Q: The target is a DUF1307 domain-containing protein from Bacillaceae.

Target sequence: MRKILMMFCCTLLLFGCSMNSKTESKASQTVAIVAVTSVNTIVYTSKENSDQLKEIEKGFDAKKVQSGQNETPTTDLTLSFINDSGKKVEYNVNYKQNLVTALGGKVYKLDSKTIQSLQEQFMN

Starting minibinder: MEFEQPATTPDGEKFVVFFRRKDDGTLEAEVYSEDKGETRKILPEKPSSDVETVIAYVILRYLEEQ

The predicted pose of the binder on its target:
């Protein structure tokens, strides 16, 4: 009886560990994306455009650090990710190079499919 | 200081956001909906001086109230 209880407790601890990894991303939800080009401002909201908003967010979550970038890329598009706590994360997008630059100057590469999707939304 | 910023949604909804900068540097906003021909004054829950942040919140709040 007591040996069964000890094995049961160990199992519960393993499940708890798995659940912990799920919640570390502090439900900081992006509620809007503000896209600024040379000619317009487009707003994606969680109210009306949640699928498109999430698609853009996925593309940006897959960004990879670009090392060896000596020049600041030019800006074709500025994207601001606005969360539910009032924080803004801003990226300057270069379509030709598939690069995004954060406000601190760090440069990342996006997948070309993501860049192409952004271009189609604004250049068509 | 007062200024305005047009904005659209991907669905083609058109807005103009009218801003007034207060003395503390934060923004007040009014949202004009071109589709509905109406203006609403919308206060962000948190003061902000950032144009994109205020645009996002006031349009989102406007849409939630519809």
């Amino acid at each position: 009886m007591r040996k069964i209880l000890m094995m049961f407790c160990c199992t519960l601890l393993l499940f708890g560990c798995s659940m912990n990894s799920k919640t570390e991303s502090k439900a900081s939800q992006t509620v809007a994306i503000v896209a600024v080009t040379s000619v317009n401002t487009i707003v994606y909201t969680s109210k009306e455009n949640s699928d498109q908003l999430k698609e853009i967010e996925k593309g940006f979550d897959a960004k990879k650090v670009q090392s060896g970038q000596n020049e600041t890329p030019t800006t074709d598009l500025t994207l601001s990710f606005i969360n539910d706590s009032g924080k803004k994360v801003e990226y300057n997008v270069n379509y030709k190079q598939n690069l995004v630059t954060a406000l601190g100057g760090k440069v990342y590469k996006l997948d070309s499919k993501t860049i192409q999707s952004l271009q189609e939304q604004f250049m068509n | 200081m007062e200024f305005e910023q047009p904005a659209t949604t991907p669905d083609g909804e058109k807005f103009v956001v009218f801003f007034r900068r207060k003395d503390d540097g934060t923004l007040e906003a009014e949202v004009y909906s071109e589709d509905k021909g109406e203006t609403r004054k919308i206060l962000p829950e948190k003061p902000s001086s950032d144009v994109e942040t205020v645009i996002a919140y006031v349009i989102l709040r406007y849409l939630e109230e519809q």

A: All structures and changes in binding here are computed, not measured.

Q: What happens with A56L and L60Q?

A: In the binder's helix, Ala56 rests on target Ile82, and Leu60 on target Val31, Thr45 and Lys47. The mutant ranks far worse than the starting design, which remains the reference. No reliable bound arrangement emerges, so crowding at 56 and lost hydrophobic contact at 60 are only guesses.

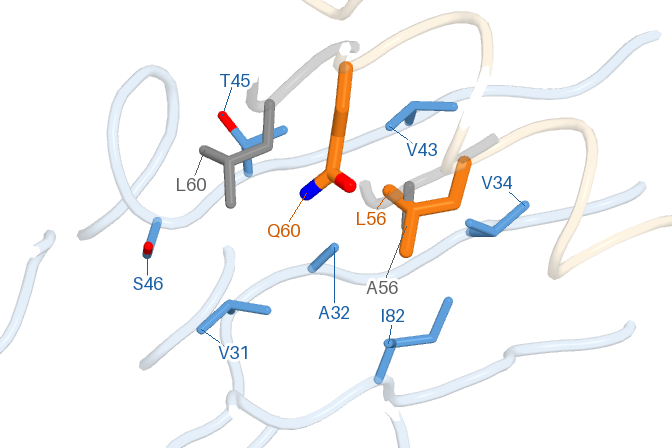
A56L and L60Q near target Val31, Thr45 and Ile82, with old side chains gray, new ones orange and target residues blue. Only one of the repeated predictions is pictured each time, with dashes for its possible hydrogen bonds; the text follows the consensus of the predictions, so the two can differ.

Q: And P10A with L60V?

A: The binder's loop residue Pro10 touches target Ile42, Tyr44 and Asn49, while Leu60 spans target Val31, Thr45 and Lys47. Predicted affinity is lower. Ala10 keeps target Tyr44 and bonds backbone to backbone with Val43; Val60 reaches only Thr45. Binder Tyr57 also loses its hydrogen bonds, suggesting that smaller side chains loosen the fit.

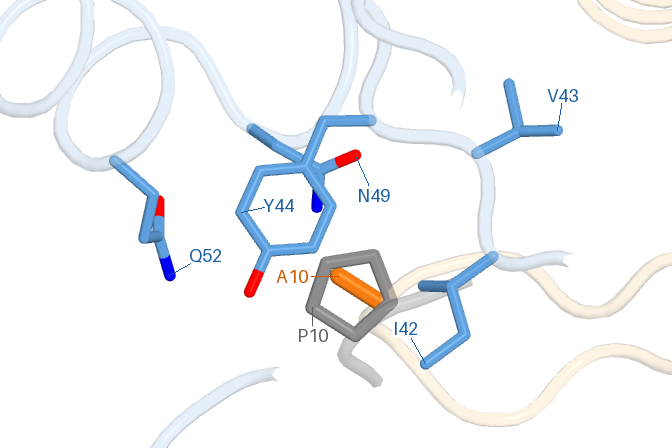
P10A beside target Ile42, Tyr44 and Asn49.

Q: What about T26L with K46H?

A: Binder Thr26, on a strand, has no steady target contact, and loop residue Lys46 grazes target Ser85. The calculation favors this mutant, which becomes the reference. Leu26 stays uninvolved, but His46 hydrogen-bonds to the backbone of target Asp84 and lies against Ser85 and Gly86, probably explaining the gain.

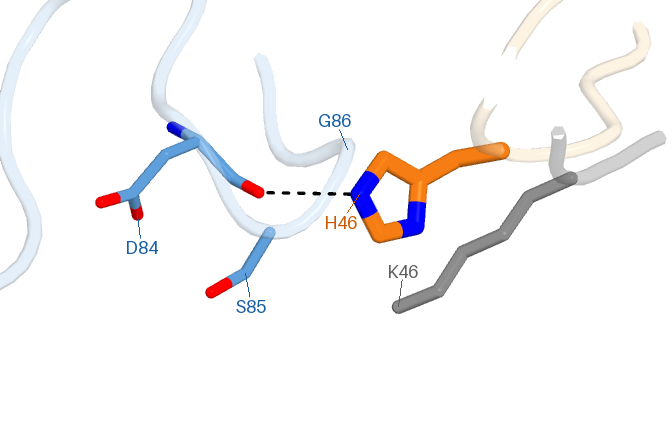
K46H beside target Asp84, Ser85 and Gly86.

Q: How do T8W and Y57K fare?

A: The binder's strand residue Thr8 makes backbone hydrogen bonds with target Thr41 and Val43. Its helical Tyr57 contacts target Ile82 and bonds to the Asn83 and Gly86 backbones. The ranking is about the same, so the reference stays. Trp8 keeps the pairing and adds target Asn40. Lys57 retains Ile82 and bonds to target Asp84's backbone, while binder His46 loses that bond. Gains and losses may cancel.

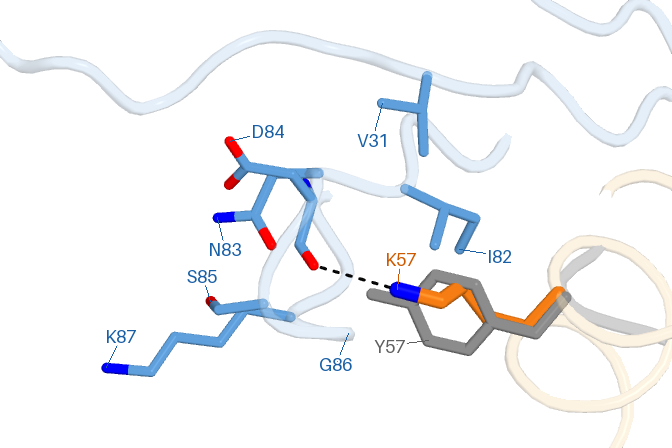
Y57K near target Ile82, Asn83, Asp84 and Gly86.

Q: And Y57F with L60Y?

A: Binder Tyr57 bonds to the target backbone, and Leu60 covers target Val31. The mutant is predicted to bind more weakly. Phe57 keeps the packing but lacks the hydroxyl for those bonds, while Tyr60 trades Val31 for target Ser46. Either change could be responsible.

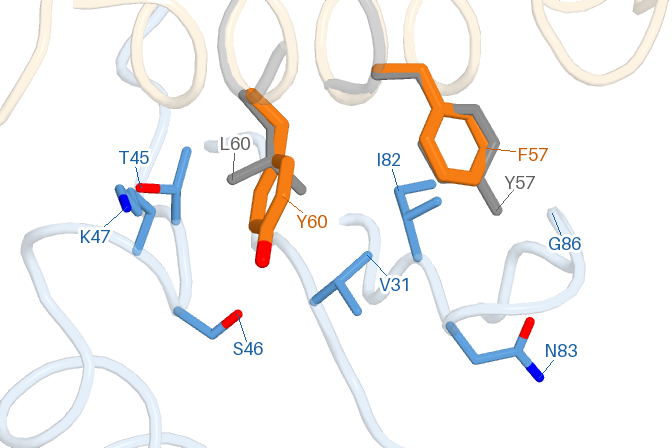
Y57F and L60Y near target Val31, Ser46, Ile82 and Gly86.

Q: What do T8S and D11S do?

A: Binder Thr8 pairs with the target strand, and loop residue Asp11 sits near the similarly charged target Glu48. Predicted affinity is essentially unchanged, and neither edit is kept. Ser8 preserves the pairing and Ser11 hardly reaches Glu48, so that repulsion may matter little.

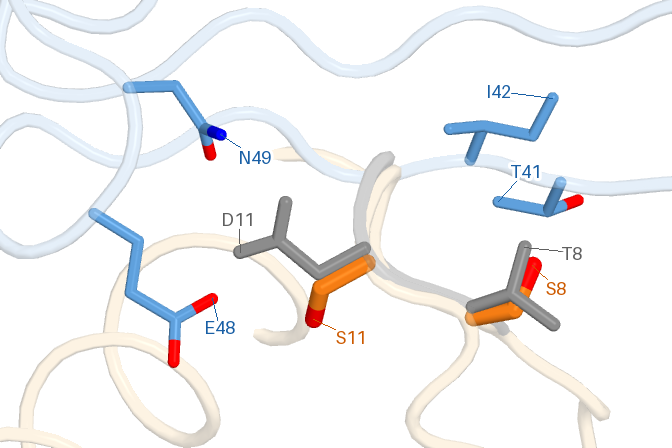
T8S and D11S beside target Thr41, Glu48 and Asn49.

Q: What about I55V with L60T?

A: In the binder's helix, Ile55 skims target Val43, and Leu60 meets target Val31, Thr45 and Lys47. The calculation strongly disfavors the pair. Val55 remains marginal, while Thr60 only brushes the target. The likelier cause is the loss of leucine's hydrophobic reach.

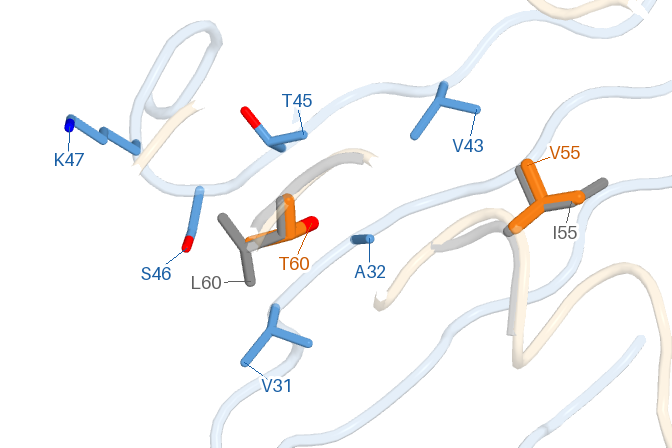
L60T and I55V near target Val31, Val43 and Thr45.

Q: And P6T with T53W?

A: The binder's strand residue Pro6 grazes target Thr41, and helical Thr53 rests on target Ile82. Predicted affinity is far lower. Thr6 stays peripheral. Trp53 reaches target Gly86 and bonds to Asn83's backbone, but binder Tyr57 loses its hydrogen bonds and Ile82 contact. The bulky ring seems to displace its neighbor.

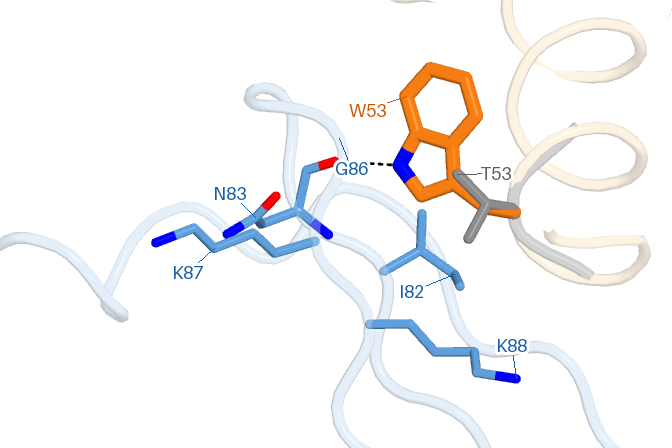
T53W beside target Ile82, Asn83 and Gly86.

Q: How about D11S with Y57L?

A: Binder Asp11 lies near target Glu48, and Tyr57 engages target Ile82, Asn83 and Gly86. The mutant ranks about level with the reference, which stays. Ser11 removes a like charge, Leu57 holds only Ile82, and binder Thr53 picks up Gly86. Tyrosine's hydrogen bonds appear dispensable here.

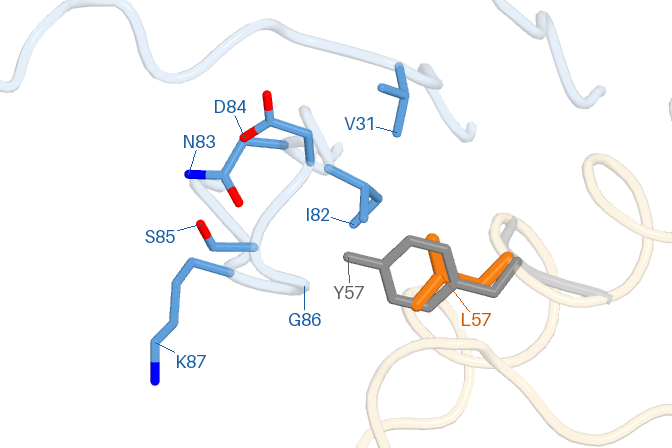
Y57L near target Ile82, Asn83 and Gly86.

Q: What comes of T8M and P10F?

A: Binder Thr8 pairs with the target strand, and Pro10 nestles against target Ile42, Tyr44 and Asn49. This ranks worse. Met8 keeps the pairing and touches Ile42. Phe10 contacts target Val43, Tyr44 and Gln121 but loses Ile42 and Asn49, so proline's compact ring may fit better.

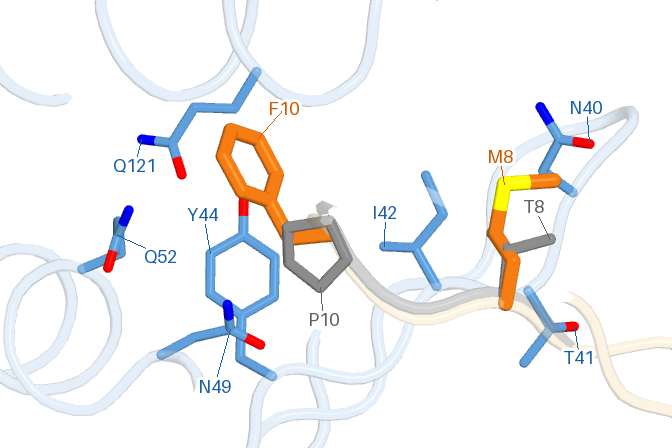
P10F and T8M near target Ile42, Tyr44 and Gln121.

Q: And P10A with H46S?

A: Binder Pro10 sits in that same patch, while His46 holds the target's Asp84 loop. Weaker binding is predicted. Ala10 again gains a backbone bond but gives up target Ile42 and Asn49, and Ser46 makes no lasting contact. Both losses plausibly contribute.

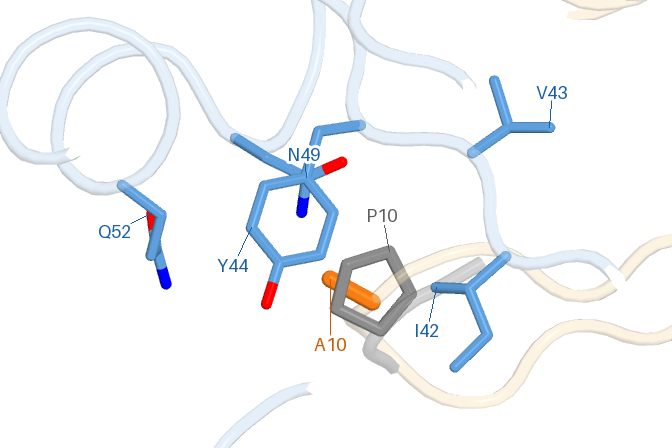
P10A near target Ile42, Val43, Tyr44 and Asn49.

Q: What about T8Y with P10T?

A: Binder Thr8 bonds to target Thr41 and Val43, and Pro10 covers Ile42 between them. The calculation disfavors the mutant. Tyr8 keeps those bonds and adds target Asn40; Thr10 retains target Tyr44 and Asn49 but misses Ile42. Proline's packing or rigidity may be what is lacking.

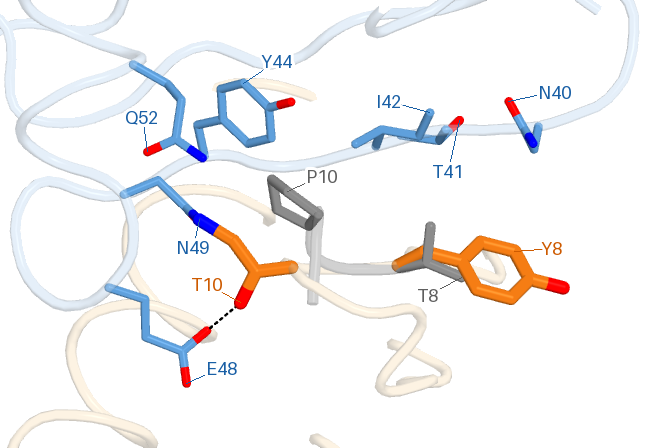
P10T and T8Y near target Asn40, Ile42 and Tyr44.

Q: How do Y57M and I59T fare?

A: Binder Tyr57 lies on target Ile82 and Gly86, and helical Ile59 on target Val43. The mutant is predicted to bind far more weakly. Met57 only brushes Gly86, losing the Ile82 contact that lysine and leucine keep. Thr59 still meets Val43, but is more polar. Poorer hydrophobic packing at either site could explain it.

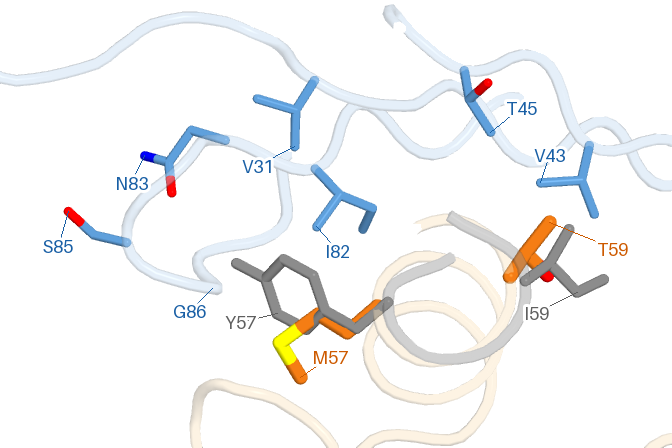
Y57M and I59T near target Val43, Ile82 and Gly86.

Q: And P6S with L63I?

A: Binder Pro6 skims target Thr41, and Leu63, late in the helix, touches target Glu48. Predicted affinity holds roughly steady, and the reference stays. Ser6 remains marginal. Ile63 gains target Lys47 as binder Leu60 loses it, perhaps an even trade.

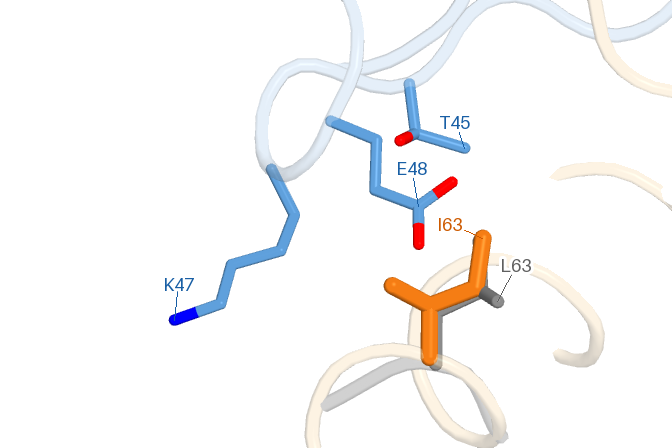
L63I beside target Thr45, Lys47 and Glu48.

Q: What do T9Y and P10W do?

A: The binder's strand residue Thr9 lightly touches target Ile42, Val43 and Glu48, while Pro10 fits against Ile42, Tyr44 and Asn49. The pair ranks far worse. Tyr9 leans on Glu48, but Trp10 only grazes proline's partners, probably being too large to settle there.

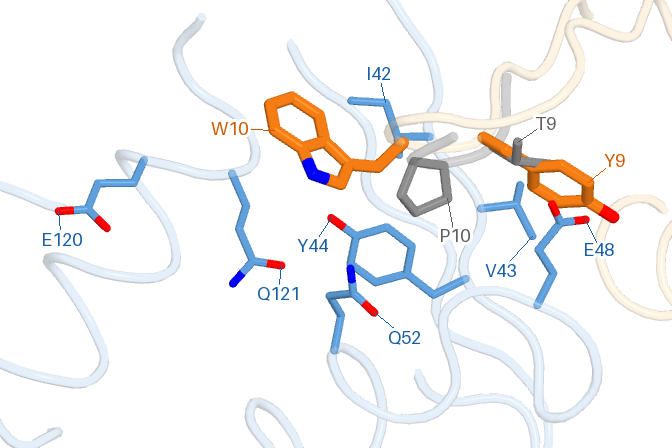
P10W and T9Y near target Ile42, Tyr44 and Glu48.

Q: What about T8S with L63Q?

A: Binder Thr8 pairs with the target strand, and Leu63 rests against target Glu48. Predicted affinity is higher, and both edits enter the reference. Ser8 keeps the pairing, while Gln63 hydrogen-bonds to target Thr45 and Glu48 and contacts Lys47. Binder Pro10 also gains target Gln52. An amide suits this polar patch and is the likelier cause, since T8S with D11S changes little.

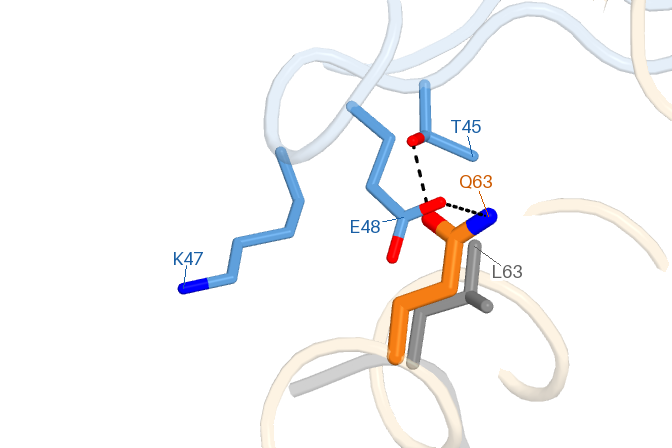
L63Q beside target Thr45, Lys47 and Glu48.

Q: And H46Y with Q63L?

A: Binder His46 bonds to target Asp84's backbone, and Gln63 to target Thr45 and Glu48. The mutant ranks worse. Tyr46 preserves histidine's contacts, whereas Leu63 packs without hydrogen bonds and binder Pro10 loses target Gln52. This again suggests that glutamine's bonds matter.

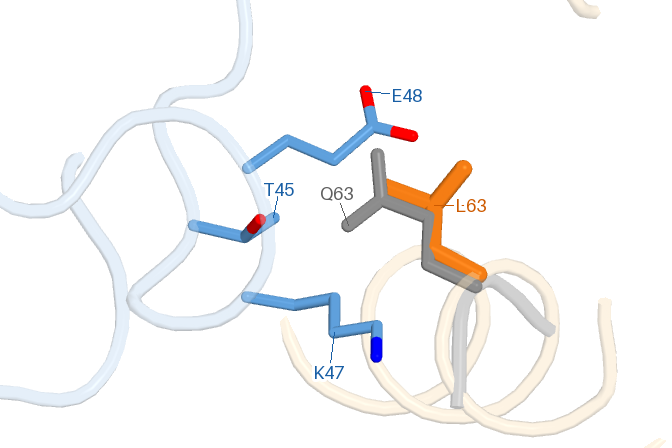
Q63L beside target Thr45, Lys47 and Glu48.

Q: How about E52D with I59L?

A: In the binder's helix, Glu52 touches target Val34 and forms a salt bridge with Lys88 near Glu90, while Ile59 covers target Val43. The ranking hardly moves, so the reference stays. Asp52 and Leu59 keep those contacts, probably because charge and hydrophobicity are conserved.

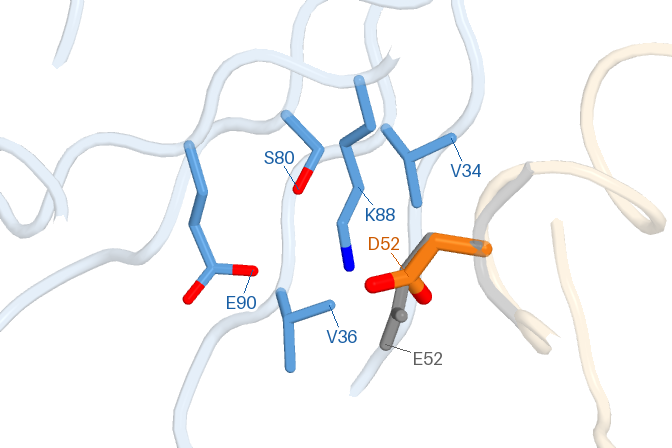
E52D near target Val34, Lys88 and Glu90.

Q: Which design ranks best overall?

A: The one carrying T8S, T26L, K46H and L63Q. It is predicted to bind far more tightly than the start, with a confidently modelled interface.

Final sequence: MEFEQPASTPDGEKFVVFFRRKDDGLLEAEVYSEDKGETRKILPEHPSSDVETVIAYVILRYQEEQ

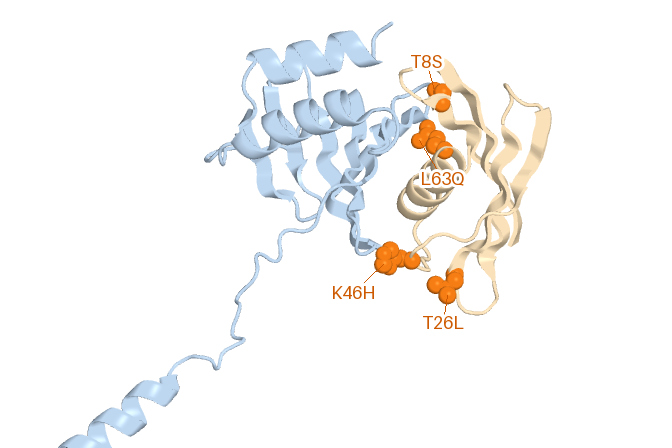
The final complex, with the target pale blue, the binder pale orange and side chains that differ from the start as orange spheres.

Q: What does this target want from a binder?

A: Because the edits come in pairs, individual roles are inferred. The predictions favor backbone pairing from binder position 8 to target Thr41 and Val43, which survives varied side chains, followed by proline at 10. Along the helix, they favor leucine at 60, a hydrophobic residue at 59 against target Val43, and a side chain at 57 that reaches target Ile82. Around that core, they favor hydrogen bonds from binder His46 to the target's Asp84 backbone and from binder Gln63 to target Thr45 and Glu48. Either acidic residue at 52 can pair with target Lys88.

They disfavor mutants that replace binder Pro10 or Leu60, crowd position 53 with tryptophan, or strip the hydrogen bonds from 46 or 63.